# Editing a minibinder against a streptococcal DUF5082 protein

A methionine sits on a helix of the DUF5082 domain-containing protein from Streptococcus, its flexible, oily side chain flanked by tyrosines on one side and positively charged residues on the other. That surface is part of the site targeted here by a 70-residue helical minibinder.

The target sequence: MGKAALQADLNRCLGKLSEVNGKLGKLRTALSNLQGVSTAIEYVLVSPENIKSSYHLAGHPYDEEAQTEKNTVDKTVEKYDEYKQNMISRLSSKISSLESEAASLRSGINMLSQAIARAKED

The starting binder: SEEFIEEFVESMSPEARREAERLVRRTKASGRPLSEDEAADLFLLLVLIAYAYEGNPDANIEAIDRFYRL

Every structure and outcome here is a prediction, with no measured affinity behind it.

At the start, the binder's third helix lays Leu44 and Leu45 against target Val37, Leu48 and Ala52 against target Tyr80, and Tyr51 against the methionine, Met87. Its fourth helix reaches target Arg90 and Asn33. Each round edits the parent sequence, meaning the best design so far. Edited residues always belong to the binder, and the residues they touch belong to the target.

1. What do p.Leu45Phe and p.Asp65Glu do together? Leu45 rests on target Val37, while Asp65, in the fourth helix, grazes Lys23 and Leu27. The variant ranks far higher and becomes the parent sequence. Phe45 spreads over Val37, Thr39, Tyr43 and Tyr80, Glu65 forms a salt bridge with Lys94, and the binder's tail picks up Lys26. Glutamate's extra reach and the ring's wider coverage could each contribute.

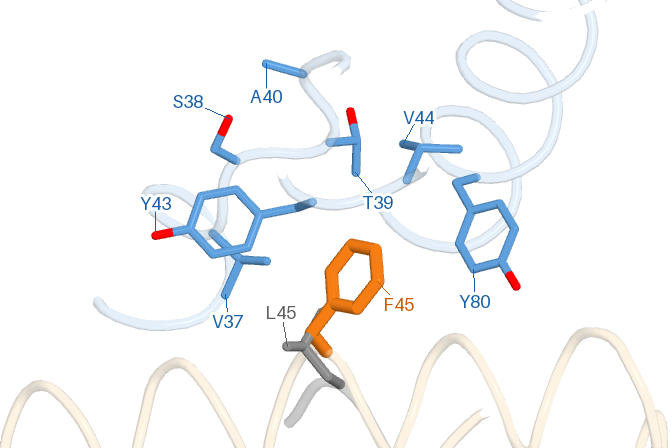
The p.Leu45Phe edit, with the old side chain gray, the new one orange, and target residues including Val37, Thr39, Tyr43 and Tyr80 blue. The close-ups each come from a single predicted structure, whose polar contacts are dashed; the discussion ignores those that don't recur across predictions.

2. How does the binder take p.Arg22Lys with p.Tyr51Ile? Arg22, in the second helix, touches target Pro48. Tyr51 lies across Tyr83, Asn86 and Met87, hydrogen bonding to Asn86. The predicted effect is strongly negative. Lys22 has no stable partner, Ile51 loses Asn86, and binder Asn60 leaves Met87. Isoleucine, which branches close to the backbone, may be the wrong shape to span this patch.

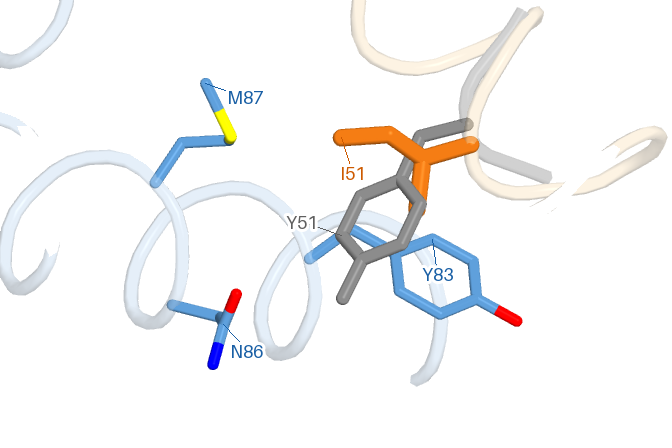
The p.Tyr51Ile edit beside target Tyr83, Asn86 and Met87.

3. What follows from p.Arg22Val, p.Ala40Tyr, p.Leu48Trp and p.Ala52Met? Arg22 meets target Pro48, and Ala40, in the third helix, brushes Asn33. Leu48 and Ala52 share Tyr80 and Tyr83, with Leu48 also reaching Lys84. This set underperforms badly in silico, and no reliable bound arrangement emerges. Enlarging several side chains along one helix plausibly crowds the target away.

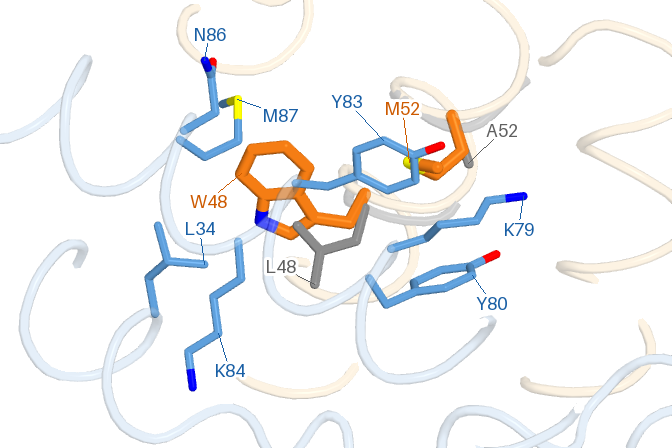
The p.Leu48Trp and p.Ala52Met edits, laid onto the parent's pose, near target Tyr80, Tyr83 and Lys84.

4. Where do p.Tyr51Thr and p.Asn60Met leave the design? Tyr51 spans target Tyr83, Asn86 and Met87, and Asn60 meets Met87 from the fourth helix. The pair ranks far lower. Both new residues touch only Met87, and binder Tyr68 slips off Thr29. Since position 60 keeps its partner, the likelier cost is the surface that small threonine leaves uncovered.

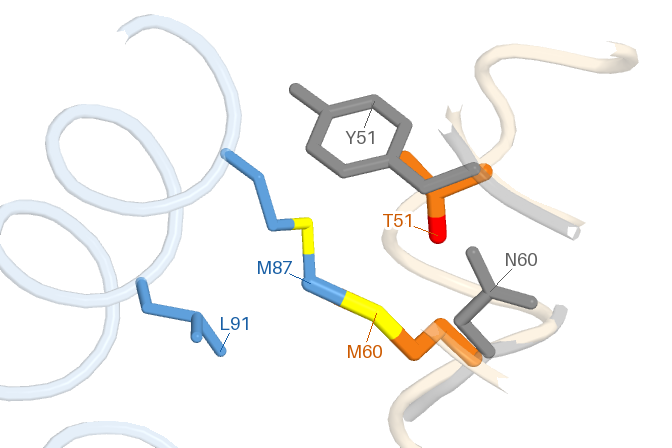
The p.Tyr51Thr and p.Asn60Met edits near target Met87 and Leu91, with the old binder laid onto the new pose.

5. What about p.Glu19Phe, p.Tyr51Asp, p.Tyr68Gln and p.Leu70Trp? Glu19 touches target Ser47, and Tyr51 covers the Met87 patch. Tyr68 rests on Thr29 and Ala30 and hydrogen bonds to Asn33, while the terminal Leu70 lies against Lys23, Lys26 and Leu27. The predicted effect is large and negative, leaving the binder's placement uncertain. Removing both rings and setting a charge beside methionine could be costly, though no single edit can be blamed.

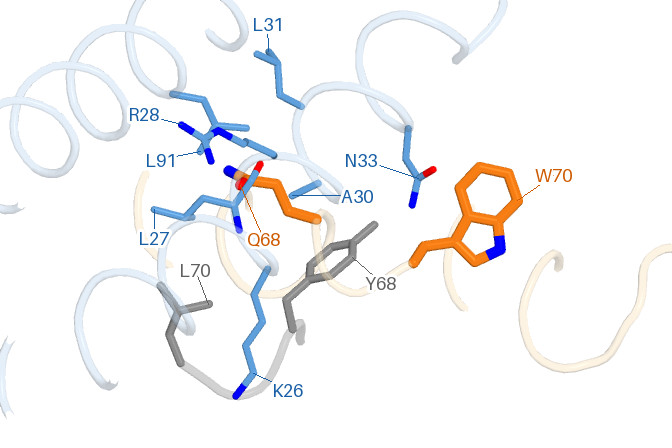
The p.Tyr68Gln and p.Leu70Trp edits, laid onto the parent's pose, near target Lys26, Leu27, Ala30 and Asn33.

6. How do p.Phe45Lys and p.Arg69Gly fare? Phe45 covers target Val37, Thr39, Tyr43 and Tyr80, and Arg69, in the tail, hydrogen bonds to Lys26 through its backbone. The variant outperforms the parent sequence in silico, and both edits carry forward. Lys45 retains Val37 and Tyr43, Gly69 keeps the backbone bond, and binder Ile61 gains Lys94. Lysine's carbon stem may supply enough packing, while removing arginine may ease repulsion from nearby target lysines.

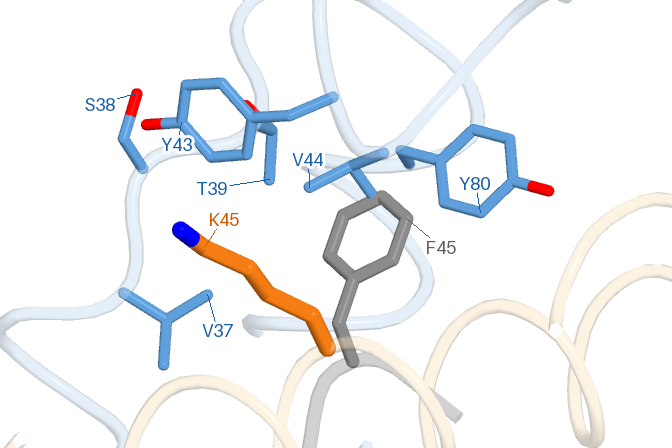
The p.Phe45Lys edit among target Val37, Thr39, Tyr43 and Tyr80.

7. What happens with p.Ala40Ile and p.Ile64Trp? Ala40 only skims target Asn33, and Ile64, in the fourth helix, lightly touches Ala30, Met87 and Leu91. The design ranks far lower, with no dependable model of the complex. Light contact need not mean spare room, and tryptophan may simply not fit between these target helices.

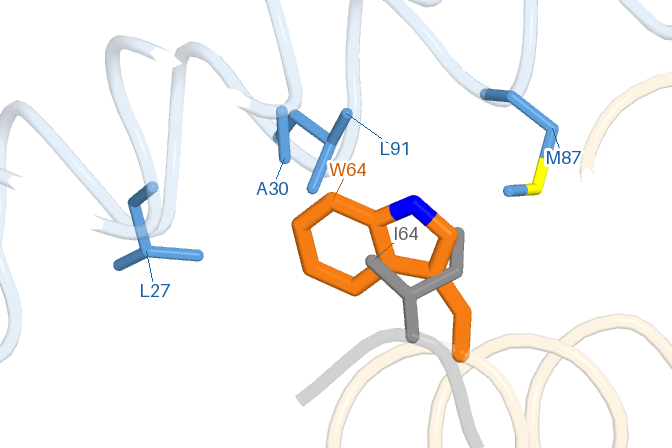
The p.Ile64Trp edit facing target Leu27, Ala30, Met87 and Leu91.

8. What is the effect of p.Ala52Val with p.Ile61Tyr? Ala52 sits on target Tyr80 and Tyr83, and Ile61 on Met87, Arg90, Leu91 and Lys94. The ranking is essentially unchanged, so the parent sequence stays. Val52 adds Lys79 and binder Ile64 settles onto Met87, but Tyr61 gives up Lys94, and binder Pro57, Asn60 and Glu65 lose packing. The gains and losses appear to cancel.

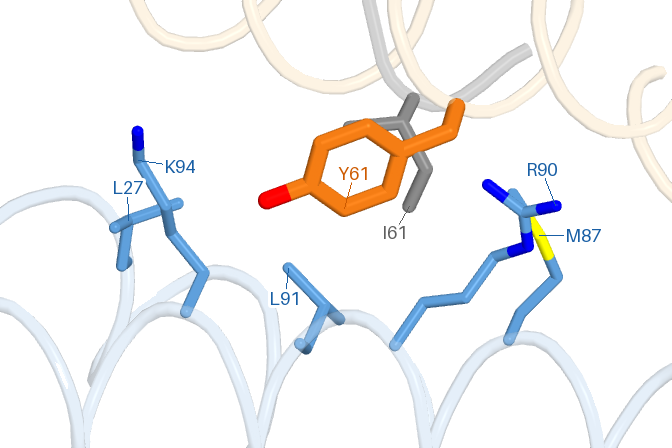
The p.Ile61Tyr edit beside target Met87, Arg90, Leu91 and Lys94.

9. How do p.Ala40Ile, p.Leu48Phe, p.Asp58Leu and p.Glu65Arg play out? Ala40 grazes target Asn33, and Leu48 nestles against Tyr80, Tyr83 and Lys84. Asp58 and Glu65 form salt bridges with Arg90 and Lys94, respectively. In silico the combination underperforms by a wide margin and cannot be placed with confidence. Removing both acids and pointing arginine toward lysine probably spoils the charge match, though added bulk may also matter.

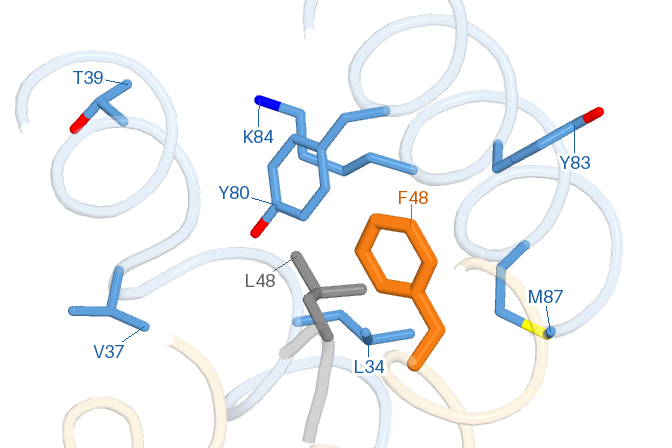
The p.Leu48Phe edit among target Leu34, Tyr80, Tyr83 and Lys84.

10. What comes of p.Leu23Phe and p.Leu44Ile? Leu23, in the second helix, touches target Tyr43, while Leu44 fits against Asn33, Leu34 and Val37. The predicted effect is sharply negative. Phe23 leaves Tyr43 and merely brushes Glu42, and Ile44 loses Asn33. Both replacements remain hydrophobic, which suggests that shape matters at one or both positions.

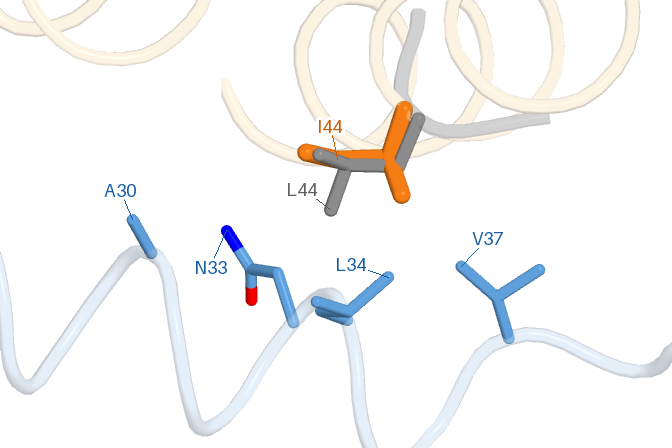
The p.Leu44Ile edit against target Ala30, Asn33, Leu34 and Val37.

11. Where does a design with p.Tyr53Phe, p.Pro57Gly, p.Asn60Leu and p.Leu70Val land? Tyr53 skims target Tyr80, Pro57 meets Arg90, Asn60 meets Met87, and Leu70 lies on Lys23, Lys26 and Leu27. It ranks higher, and all four edits enter the parent sequence. Phe53, Leu60 and Val70 keep the same partners, while Gly57 only grazes Met87 and Arg90. Binder Glu19 gains Val46, and Ile61 and Glu65 lose their packing against Lys94. Leucine may suit the oily Met87 better than asparagine does, but the contacts do not clearly explain the gain.

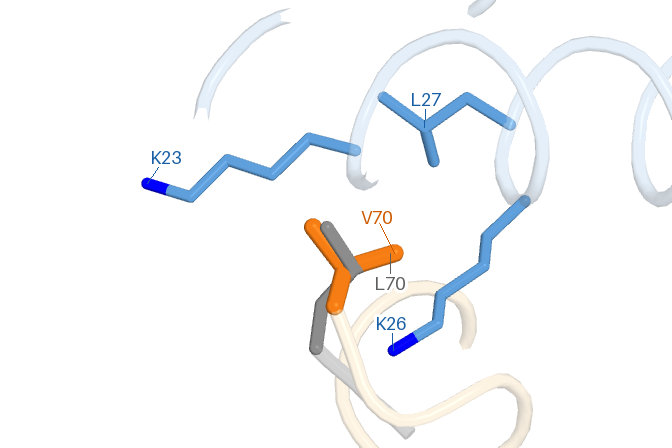
The p.Leu70Val edit beside target Lys23, Lys26 and Leu27.

12. How does the interface respond to p.Leu48Gln and p.Tyr51Val? Leu48 now touches target Tyr80, Tyr83, Lys84 and Met87, next to Tyr51 on Tyr83, Asn86 and Met87. The variant ranks far lower, and its bound position is unresolved. A polar amide and a short, branched side chain probably serve this largely hydrophobic center poorly.

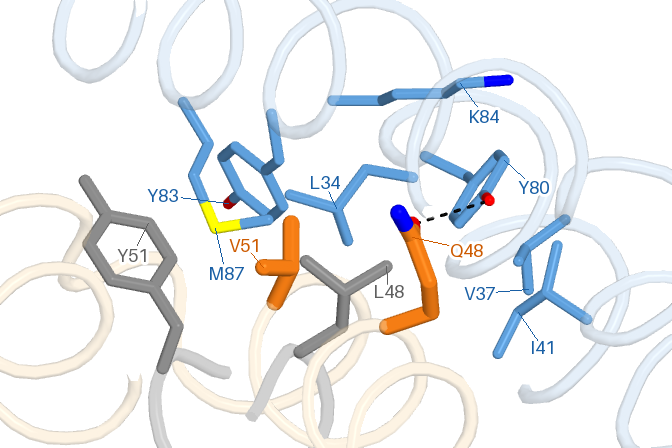
The p.Leu48Gln and p.Tyr51Val edits near target Tyr80, Tyr83, Lys84 and Met87.

13. What do p.Ala40His and p.Tyr51Leu bring? Ala40 brushes target Asn33, and Tyr51 covers Tyr83, Asn86 and Met87, with its hydrogen bond to Asn86. The predicted effect is about neutral, and neither edit is kept. Leu51 loses that bond but preserves the packing, His40 hydrogen bonds to Asn33, and binder Val47 gains Met87. Covering the patch may matter more than bonding to it, although histidine could be masking a loss.

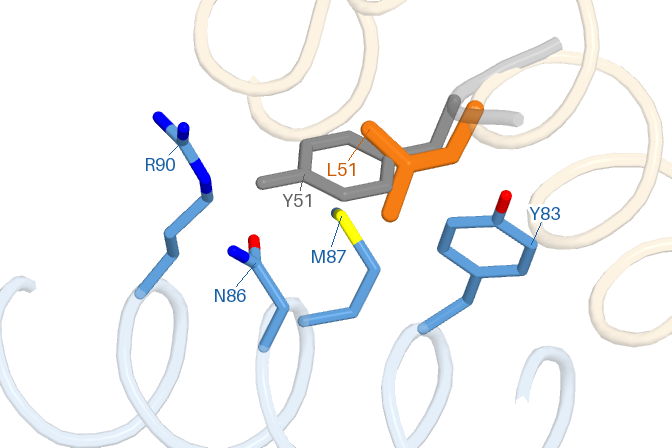
The p.Tyr51Leu edit beside target Tyr83, Asn86, Met87 and Arg90.

14. What if p.Ala40Gly accompanies p.Leu48Gln? Ala40 sits at the edge of target Asn33, and Leu48 against Tyr80, Tyr83, Lys84 and Met87. This pair heavily underperforms in silico. Gly40 makes no lasting contact, and Gln48 holds only Tyr80 and, newly, Ile41. Binder Leu23 and Lys45 gain target Val44 and Ala40, while binder Glu19 and Leu44 lose Val46 and Val37. Both designs carrying Gln48 fall, pointing to a need for leucine's nonpolar packing, though glycine may also loosen the helix.

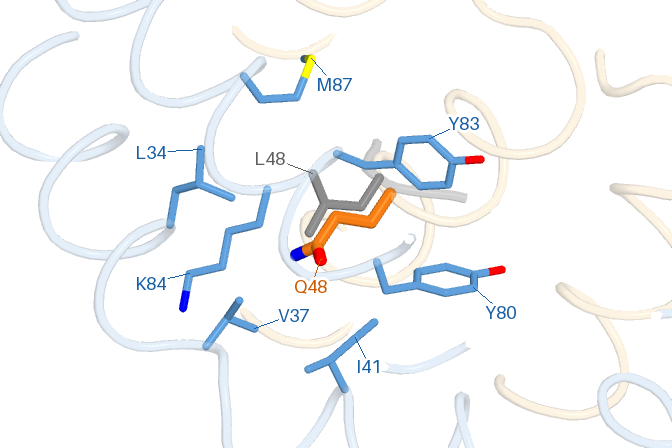
The p.Leu48Gln edit among target Ile41, Tyr80, Tyr83, Lys84 and Met87.

15. How do p.Arg26Asn and p.Phe53Met compare with the parent sequence? Arg26, in the second helix, lightly touches target Val44 and Leu45, and Phe53 skims Tyr80. The designs rank about level, so the edits are set aside. Asn26 has no regular partner, Met53 grazes Val46, and binder Leu60 leaves Met87. Both edited positions seem peripheral.

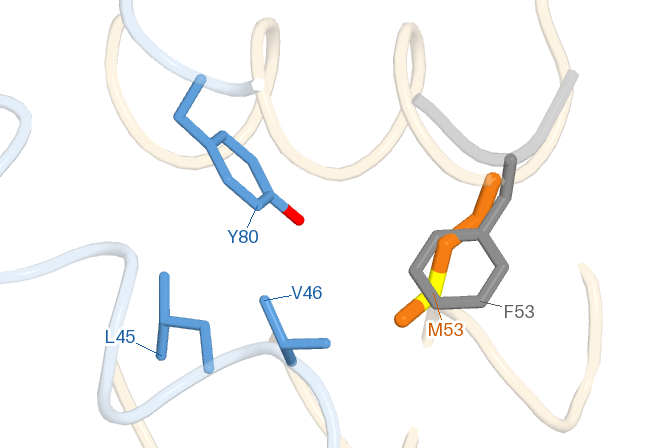
The p.Phe53Met edit near target Leu45, Val46 and Tyr80.

16. What results from p.Thr27Phe and p.Lys45Leu? Thr27, in the second helix, has no consistent target contact, and Lys45 now rests on Val37 alone. In silico it is roughly a tie, and the parent sequence stands. Phe27 finds no partner, Leu45 keeps Val37, and binder Glu19 loses Val46. The target valine apparently accepts leucine about as readily as lysine's stem.

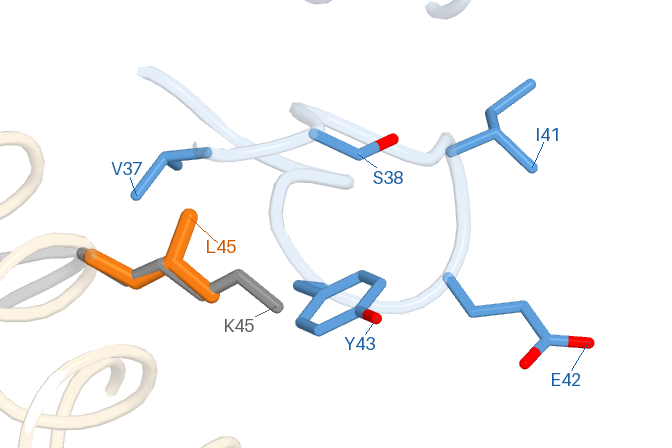
The p.Lys45Leu edit beside target Val37, Ser38, Ile41 and Tyr43.

17. Where do p.Leu23Val, p.Arg26Ala, p.Ala39Glu and p.Lys45Arg take the design? Leu23 and Ala39 have no firm hold on the target, Arg26 brushes Val44 and Leu45, and Lys45 meets Val37. The ranking hardly moves, and nothing carries forward. Of the new residues, only Arg45 engages the target, again at Val37. Its long stem probably does the same job as lysine's.

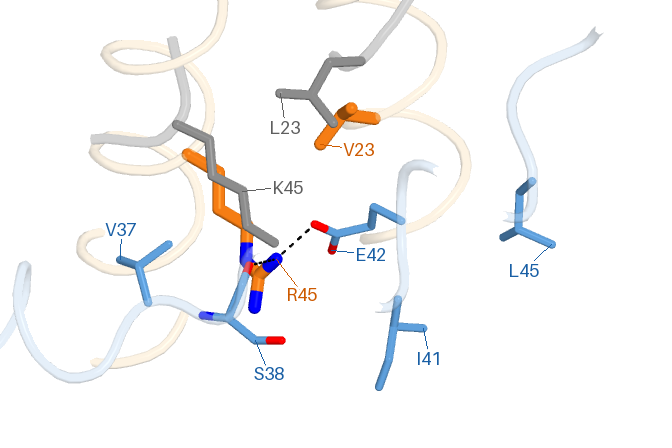
The p.Lys45Arg and p.Leu23Val edits near target Val37, Ile41, Glu42 and Leu45.

18. What do p.Val24Ile, p.Arg32Gly, p.Lys45Gln and p.Leu60Ser add up to? Val24, in the second helix, and Arg32, in a loop, lack stable target contacts, while Lys45 touches Val37 and Leu60 touches Met87. The predicted effect is negative. Ile24, Gly32 and Ser60 have no steady partners, and Gln45 only skims Val37 and Ile41. Binder Val47 gains Met87, but Ile61 loses it and Glu19 loses Val46. Thinner packing is a likely cause, though effects on the binder's own fold are possible.

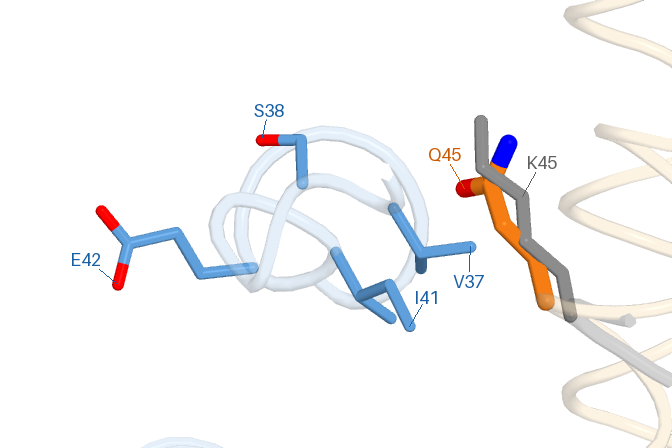
The p.Lys45Gln edit beside target Val37, Ser38, Ile41 and Glu42.

The best design overall comes from round 11. It ranks far higher than the start and has a confidently predicted interface. Relative to the start, it carries p.Leu45Lys, p.Tyr53Phe, p.Pro57Gly, p.Asn60Leu, p.Asp65Glu, p.Arg69Gly and p.Leu70Val.

Its sequence: SEEFIEEFVESMSPEARREAERLVRRTKASGRPLSEDEAADLFLKLVLIAYAFEGNGDALIEAIERFYGV

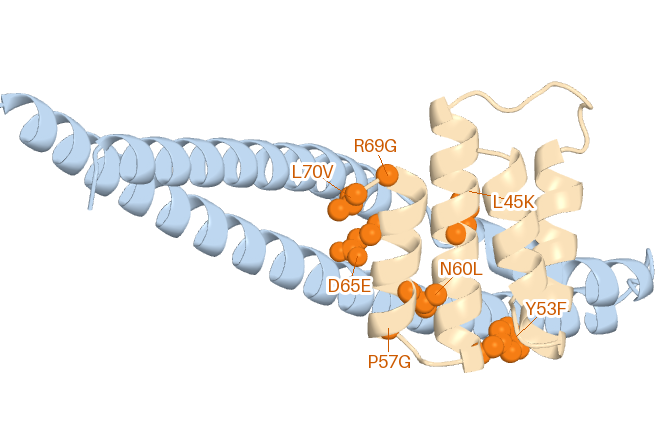
The whole final complex, with the target pale blue, the binder pale orange, and side chains that differ from the start as orange spheres.

The predictions favor a closely fitted hydrophobic center over target Tyr80, Tyr83 and Met87. On the binder, that means leucine at 48, a small residue at 52, and nonpolar side chains such as Leu60 and Ile61. Position 51 does best when it also reaches target Asn86, as tyrosine does and as leucine does in the company of binder His40. Beside target Val37, the favored designs keep Leu44, while position 45 accepts lysine, arginine or leucine.

Around that center, the best modelled binder pairs Asp58 and Glu65 with target Arg90 and Lys94, hydrogen bonds Tyr68 to target Asn33, and lays its tail along target Lys23, Lys26 and Leu27.

Because every round combines edits, the warnings are inferences. The predictions disfavor isoleucine, valine, threonine or aspartate at binder position 51, glutamine or an aromatic ring at 48, isoleucine at 44, tryptophan at 64, and removal of the acids that face the target's positive charges.